The target is an HMA (heavy-metal-associated) domain-containing protein from Crocinitomicaceae, or possibly one domain of that protein. Its binding site spans helix, strand and loop, and is largely acidic, with a small hydrophobic patch.

Target sequence: MLKPKFRAILLLVFLFATTISFGQEKAPLKQFEYNISLNKLKTEAQAEQIKDAVSLLPGVKDCELILIEYNLHFECSNHDMTANQVMDKVKTVILQNGSEIVKIKRTEINE

Starting 75-residue minibinder: QAPPMSEGAFAAISETVLRRLERLENMPDEAALEIVKRLYEIMRKVALQGYPPAQFVMAKLSRKKQELKEKIRAQ

Folding the sequences together gives this model.
């Protein structure tokens, strides 16, 4: 049915495709810890609204905002959003809720 | 202000949480972490209902949570 030359080509393509699939390892997901110091943070309701909105962003985990510490803490991977996208969305949430950023600390979580 | 659970009830909840936090030593770190996460959520809700002293308990629980996470990662 197939000429020998065609069979050899198909086998090479198949072997190439399978070795690419088996020999390629996806880069490990990187996790980042964010600690964002806030100003103009006055109420538990405001803190809750910011915390809830940030918690809904793709890849965000372990989101906390303790009012008396004025610190938004969360972890985020680089799988769903770039660091710039994370910060753009988080800045928007913070501003929309009447707060503002004083300082940002981003730390890579290495394992 | 909402008709409340009394301030005394919130204080009792906070005291119970703090006692339980002190007694986590007899369990694996992963189990302790899950308990701390649950206790944090309880205290977050207490603070949201207008009992500001719960914020200090939340801070203690948050520090314990991060401590446990780092300990687990170091294994």
């Amino acid at each position: 049915m197939l000429k020998p030359k065609f069979r050899a080509i198909l086998l090479l393509v198949f072997l190439f495709a399978t070795t690419i699939s088996f020999g390629q390892e996806k880069a490990p997901l990187k996790q980042f810890e964010y600690n964002i110091s806030l100003n103009k943070l006055k109420t538990e309701a405001q803190a809750e609204q910011i915390k809830d909105a940030v918690s809904l962003l793709p890849g965000v985990k372990d989101c906390e905002l303790i009012l008396i510490e004025y610190n938004l803490h969360f972890e985020c991977s680089n799988h769903d959003m770039t660091a710039n996208q994370v910060m753009d969305k988080v800045k928007t949430v913070i501003l929309q809720n009447g707060s503002e950023i004083v300082k940002i600390k981003r730390t890579e979580i290495n394992e | 202000q909402a008709p409340p659970m009394s301030e005394g009830a919130f204080a009792a909840i906070s005291e119970t949480v703090l006692r339980r936090l002190e007694r986590l030593e007899n369990m694996p770190d992963e189990a302790a972490l899950e308990i701390v996460k649950r206790l944090y959520e309880i205290m977050r809700k207490v603070a949201l209902q207008g009992y500001p002293p719960a914020q200090f308990v939340m801070a203690k629980l948050s520090r314990k949570k991060q401590e446990l996470k780092e300990k687990i990662r170091a294994q």

The binder meets the site with helices 2 and 3. The hydrophobic patch is target I66, L67 and I68, and the acidic residues include target E44, E48, D62, E64, E69 and E75. All structures and outcomes here are computational predictions, not measurements. Each trial modifies the current lead, initially the starting design, and is compared with it.

Trial 1 is M5L, at a binder loop residue with no lasting target contact. The variant is predicted to bind about as well as the current lead, which stays. Leucine makes no regular contact either, so this exchange of hydrophobic side chains probably goes unnoticed at the interface.

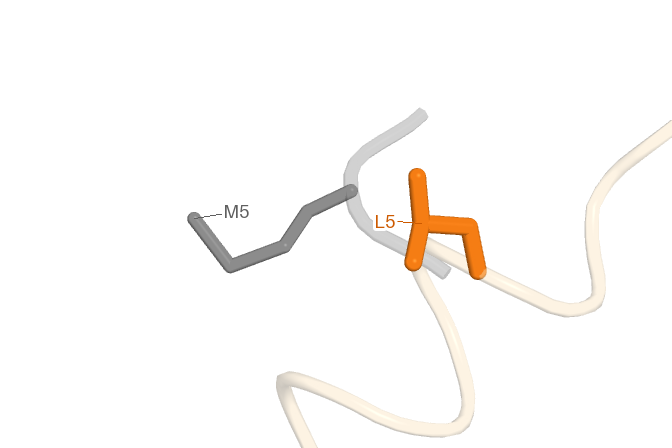
M5L, with no target residue near enough to draw; close-ups show the old side chain in gray, the new one in orange and target residues in blue. These views use one predicted model apiece and draw its polar contacts as dashes; some don't hold up in repeat predictions, and the text doesn't count them.

Trial 2 is F56Y+A59W, in helix 3. Binder F56 rests against target I68, and A59 grazes target I66 and E69. The pair greatly impairs predicted binding and is dropped. The variant cannot be placed reliably on the target. Tryptophan may be too large for the gap, or the tyrosine hydroxyl may suit the patch poorly.

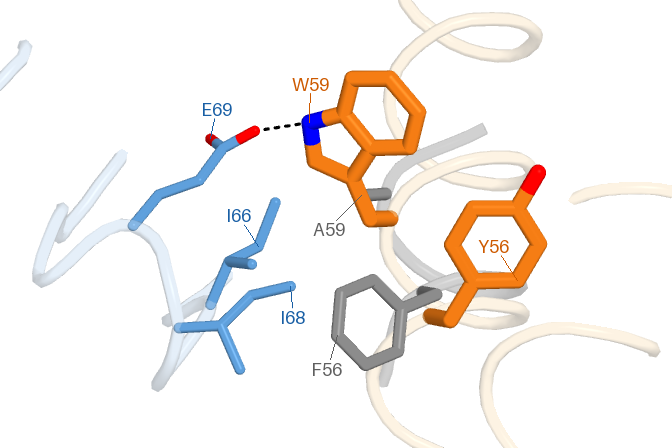
F56Y+A59W beside target I66, I68 and E69.

Trial 3 is A59V alone, at the same alanine that lightly brushes target I66 and E69. The result is a tighter predicted binder, and it becomes the current lead. Valine sits against target I66, I68 and E69. Its small branched side chain probably fills space that alanine leaves empty, burying more of the hydrophobic patch.

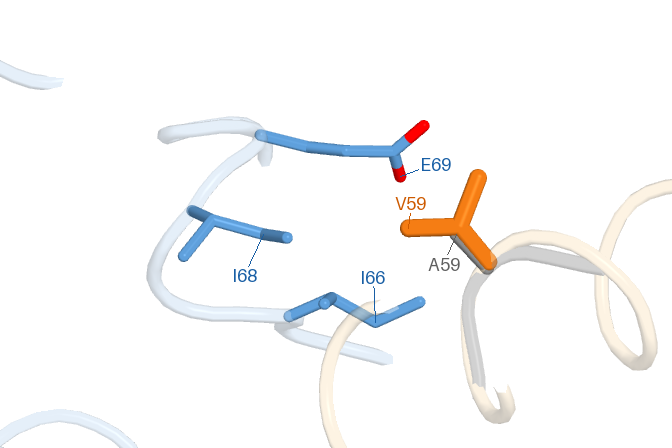
A59V with target I66, I68 and E69.

Trial 4 is M58Q, at a helix 3 methionine that lies against target I66. Predicted engagement is reduced, and the change is not kept. Glutamine still reaches I66, while binder Q55 loses touch with target L67. A polar amide is probably a poorer partner for isoleucine than the nonpolar methionine is.

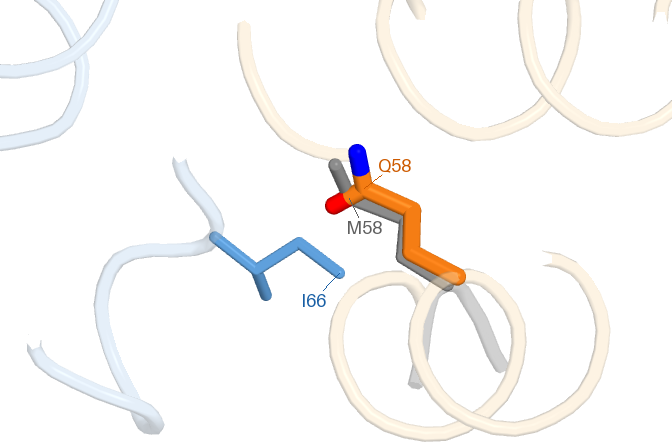
M58Q next to target I66.

Trial 5 is Y40M+K69P. Binder Y40, in helix 2, covers target E64 and I66, and K69, in helix 3, forms salt bridges with target D62 and E75. In the prediction this looks like a large step backward, and it is discarded. No dependable bound arrangement emerges. Proline removes a positive charge and tends to disrupt helices, while methionine lacks the broad aromatic face. Either could be responsible.

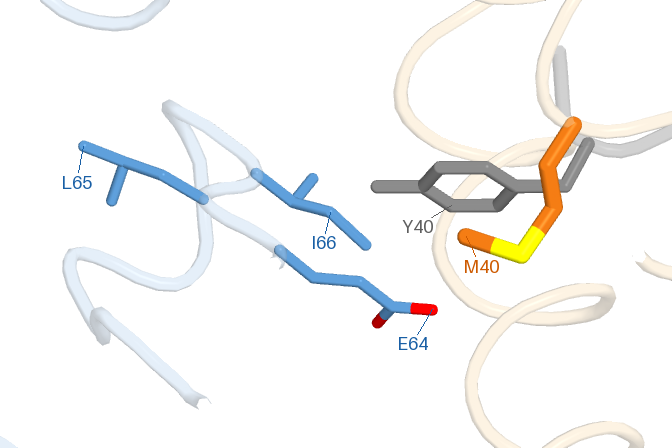
Y40M, from Y40M+K69P, overlaid on the earlier design's pose near target E64, L65 and I66.

Trial 6 is E41Q+M58L. Binder E41, in helix 2, has no regular partner on the target, and M58 contacts target I66. Predicted affinity falls sharply, so the current lead stands. Q41 stays out of contact and L58 still meets I66, but binder Y40 loses its contact with I66, while binder R44 gains a salt bridge to target E44. Branched leucine may disturb the fit around I66, though these shifts hardly explain so large a drop and neither change is isolated.

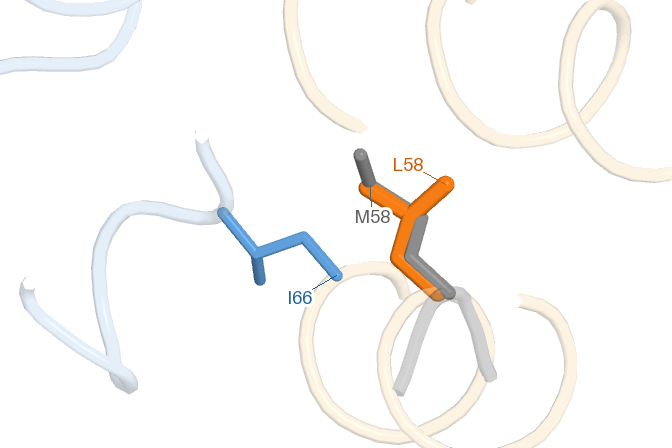
M58L, from E41Q+M58L, next to target I66.

Trial 7 is S62Y+K65N, in helix 3. Binder S62 hydrogen-bonds to target E64, and K65 forms salt bridges with target D62 and E64. The variant is predicted to bind far worse than the current lead and is set aside. Its position on the target is uncertain. Tyrosine may crowd a spot that fits serine, and asparagine has neither the charge nor the reach of lysine.

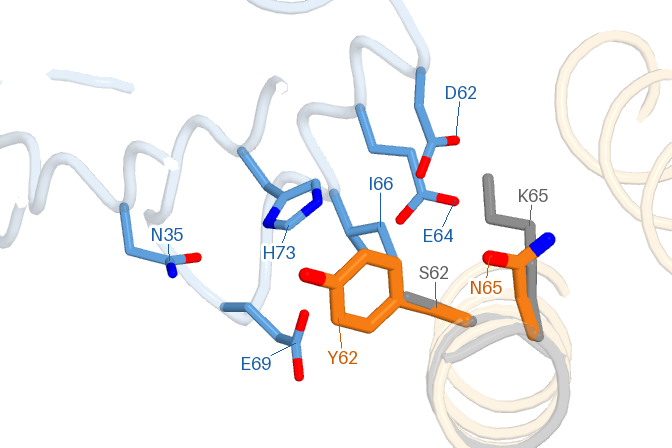
S62Y+K65N overlaid on the earlier design's pose, with target residues including D62, E64 and I66.

Trial 8 is E41N+R44M, in helix 2. Binder E41 makes no consistent contact, while R44 forms a salt bridge with target E48 and lies against the like-charged target K51. The pair badly weakens modelled binding and is not kept. There is no trustworthy complex to inspect. Losing the salt bridge may cost more than relieving the repulsion gains, but asparagine, a poor helix former, could also contribute.

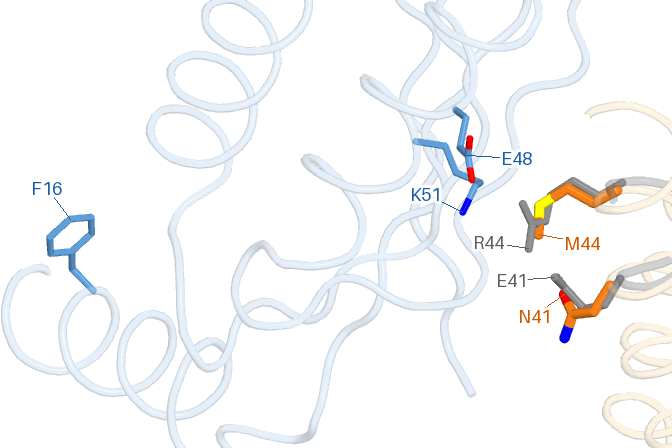
E41N+R44M with target F16, E48 and K51.

Trial 9 is L48Y+Q55H. Binder L48, in helix 2, leans on target E44 and E48. Binder Q55, in helix 3, nestles against target E44, L67 and I68, hydrogen-bonding to E44 and to the I68 backbone. The result is a much looser predicted binder, and it is dropped. The model finds no convincing placement. Histidine may be unable to reproduce glutamine's hydrogen bonds, or tyrosine may not fit the leucine's space.

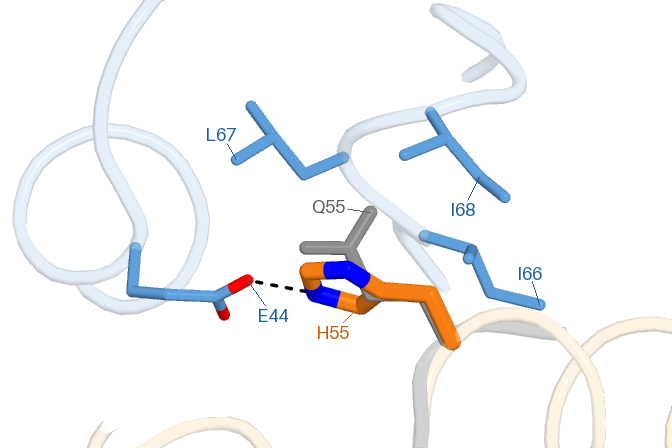
Q55H, from L48Y+Q55H, among target E44, I66, L67 and I68.

Trial 10 is L48I, at the leucine that touches target E44 and E48. Computed engagement is lower than for the current lead, which remains. Isoleucine keeps the contact with E48 but not with E44. The two side chains are the same size, so shape is the likely cause, with isoleucine branching closer to the backbone.

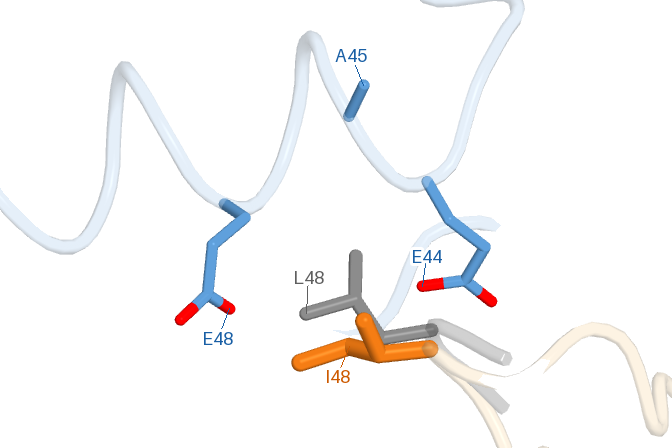
L48I with target E44, A45 and E48.

Trial 11 is I13W, at a helix 1 residue that has no persistent target contact. By prediction this looks like a wash, and it is not carried forward. Tryptophan finds no stable partner either, so the extra bulk seems to add nothing to the interface.

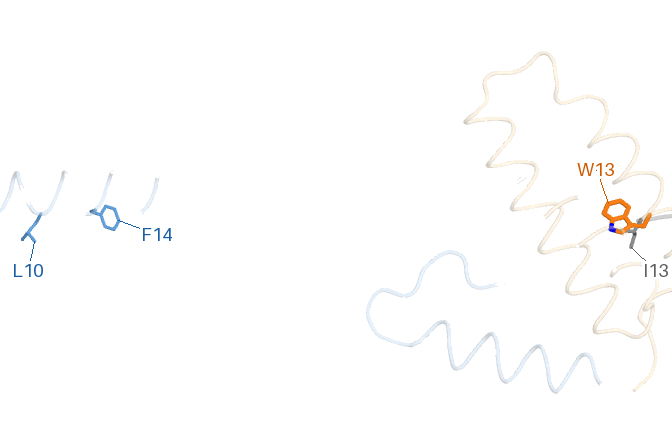
I13W with target L10 and F14.

Trial 12 is Q66R, in helix 3, where the glutamine hydrogen-bonds to target D62 in the current lead. Predicted affinity increases, and the variant, which also carries A59V, becomes the current lead. Arginine forms salt bridges with target D62 and E64, and both hydrogen-bonds to and lies against target H73. A long, positive side chain probably suits this acidic cluster better than a neutral amide.

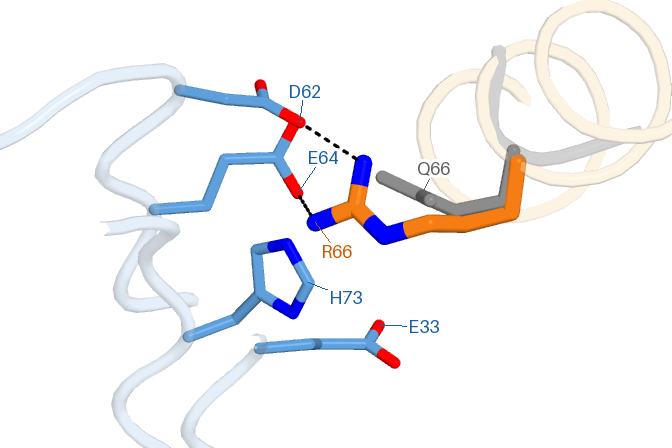
Q66R with target E33, D62, E64 and H73.

Trial 13 is Q55Y+K65I. Binder Q55 hydrogen-bonds to target E44 and the I68 backbone beside L67, and K65 pairs with target D62 and E64. The variant is expected to bind far worse, and the current lead is retained. No reliable binding mode is found. Both changes remove polar interactions at separate parts of the site, and their shares of the loss cannot be told apart.

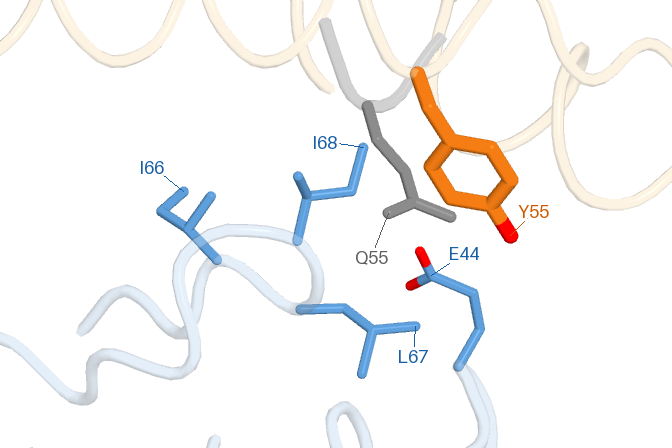
Q55Y, from Q55Y+K65I, among target E44, I66, L67 and I68.

Trial 14 is T16E+A47S. Binder T16, in helix 1, has no sustained contact, and A47, in helix 2, only skims target E44. The pair improves predicted binding, and both changes join the current lead. S47 hydrogen-bonds to target E44, while E16 stays off the interface. The small hydroxyl is the more obvious explanation, but neither change is tested alone. Binder Q55 again loses target L67, so that contact appears dispensable.

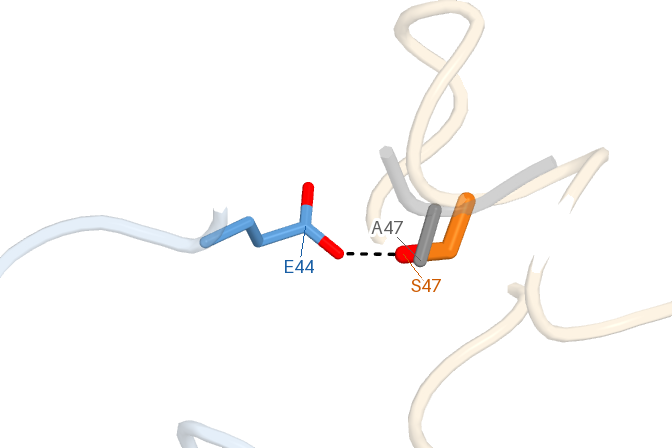
A47S, from T16E+A47S, next to target E44.

Trial 15 is S62H+R66T. Binder S62 hydrogen-bonds to target E64, and R66 now engages target E64 and H73. The result is a far weaker predicted binder, and it is discarded. The variant has no well-defined position on the target. Threonine is short and uncharged, and histidine, like tyrosine earlier, may be too bulky in place of serine.

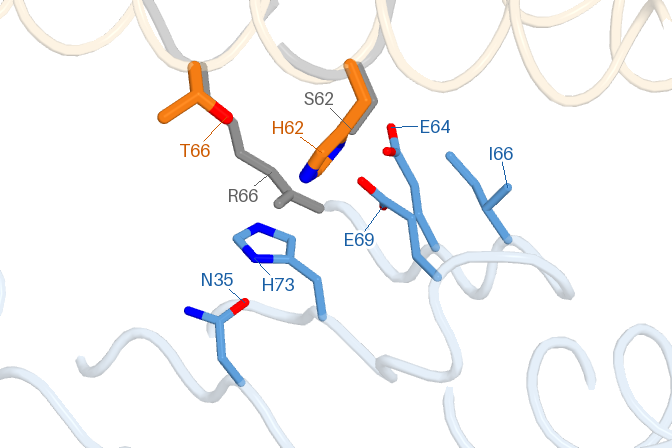
S62H+R66T with target residues including E64, I66 and H73.

Trial 16 is D29P, at a helix 2 residue with no regular target contact. Predicted engagement is comparable to that of the current lead, which is unchanged. Proline also stays clear of the target. It is probably tolerated because the position lies near the start of the helix, where its ring disturbs the backbone least.

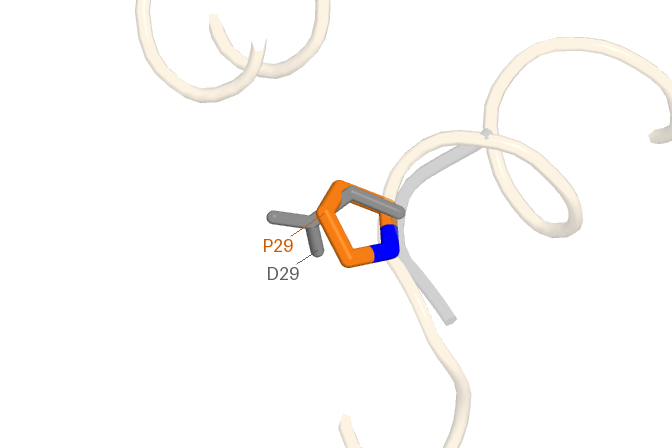
D29P, with no target residue close enough to show.

Trial 17 is R66F, at the arginine that forms a salt bridge with target E64 and a hydrogen bond with target H73. The prediction looks like a major setback, and arginine stays. Phenylalanine still lies against E64 and H73 but makes neither polar interaction. This suggests that charge and hydrogen bonding matter here far more than covering the surface.

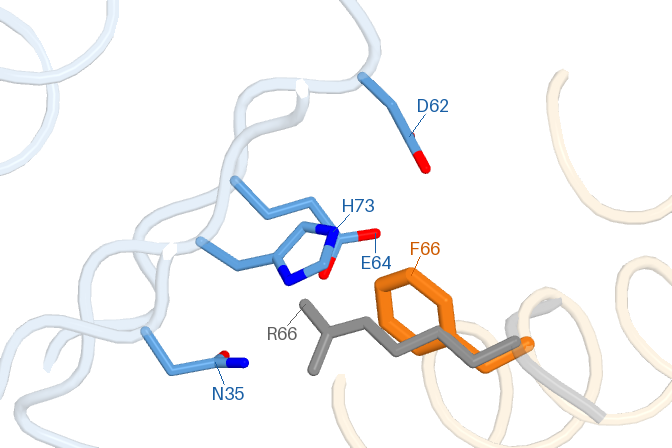
R66F with target N35, D62, E64 and H73.

Trial 18 is K65A, at the lysine paired with target D62 and E64. Modelled affinity decreases steeply, and the change is not kept. Alanine has no lasting contact with the target. Binder K37 picks up a salt bridge to target D62, which evidently does not compensate. The lysine's salt bridges are probably central, and their loss may also have contributed in trials 7 and 13.

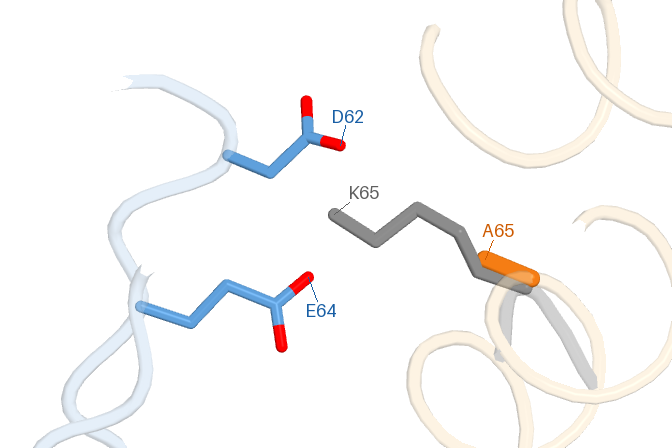
K65A beside target D62 and E64.

The best design overall is the trial 14 variant, T16E+A47S+A59V+Q66R relative to the start. It is predicted to bind far better than the starting design, with a confidently modelled interface.

Final sequence: QAPPMSEGAFAAISEEVLRRLERLENMPDEAALEIVKRLYEIMRKVSLQGYPPAQFVMVKLSRKKRELKEKIRAQ

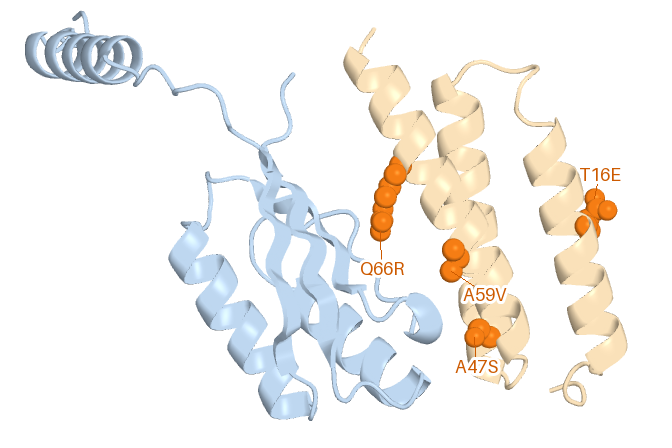
The final complex, with the target in pale blue, the binder in pale orange and side chains that differ from the start as orange spheres.

For this target, the predictions favor long, positive side chains along helix 3, facing the acidic residues. The clearest cases are binder K65, against target D62 and E64, and binder R66, against target E64 and H73. Binder K69 and R73 extend this row to target E75, and binder R44 pairs with target E48, though none of these is changed alone.

At the patch formed by target I66 and I68, the predictions favor a close hydrophobic fit: valine over alanine at binder position 59 and methionine over glutamine at 58, flanked by binder Y40 and F56. Binder position 48, against target E48, does better with leucine than isoleucine. Neutral hydrogen bonders complete the interface, with binder S47 and Q55 at target E44, Q55 also at the target I68 backbone, and binder S62 at target E64. The evidence for these comes only from modelled contacts and paired changes.

The main thing to avoid is removing the charge at binder position 65 or 66. Larger rings at binder positions 48, 55, 59 or 62, and proline at 69, also warrant caution, since each appears only in pairs with much weaker predicted binding. The changes tried at binder positions 5, 13 and 29, which lack steady target contacts, make little predicted difference.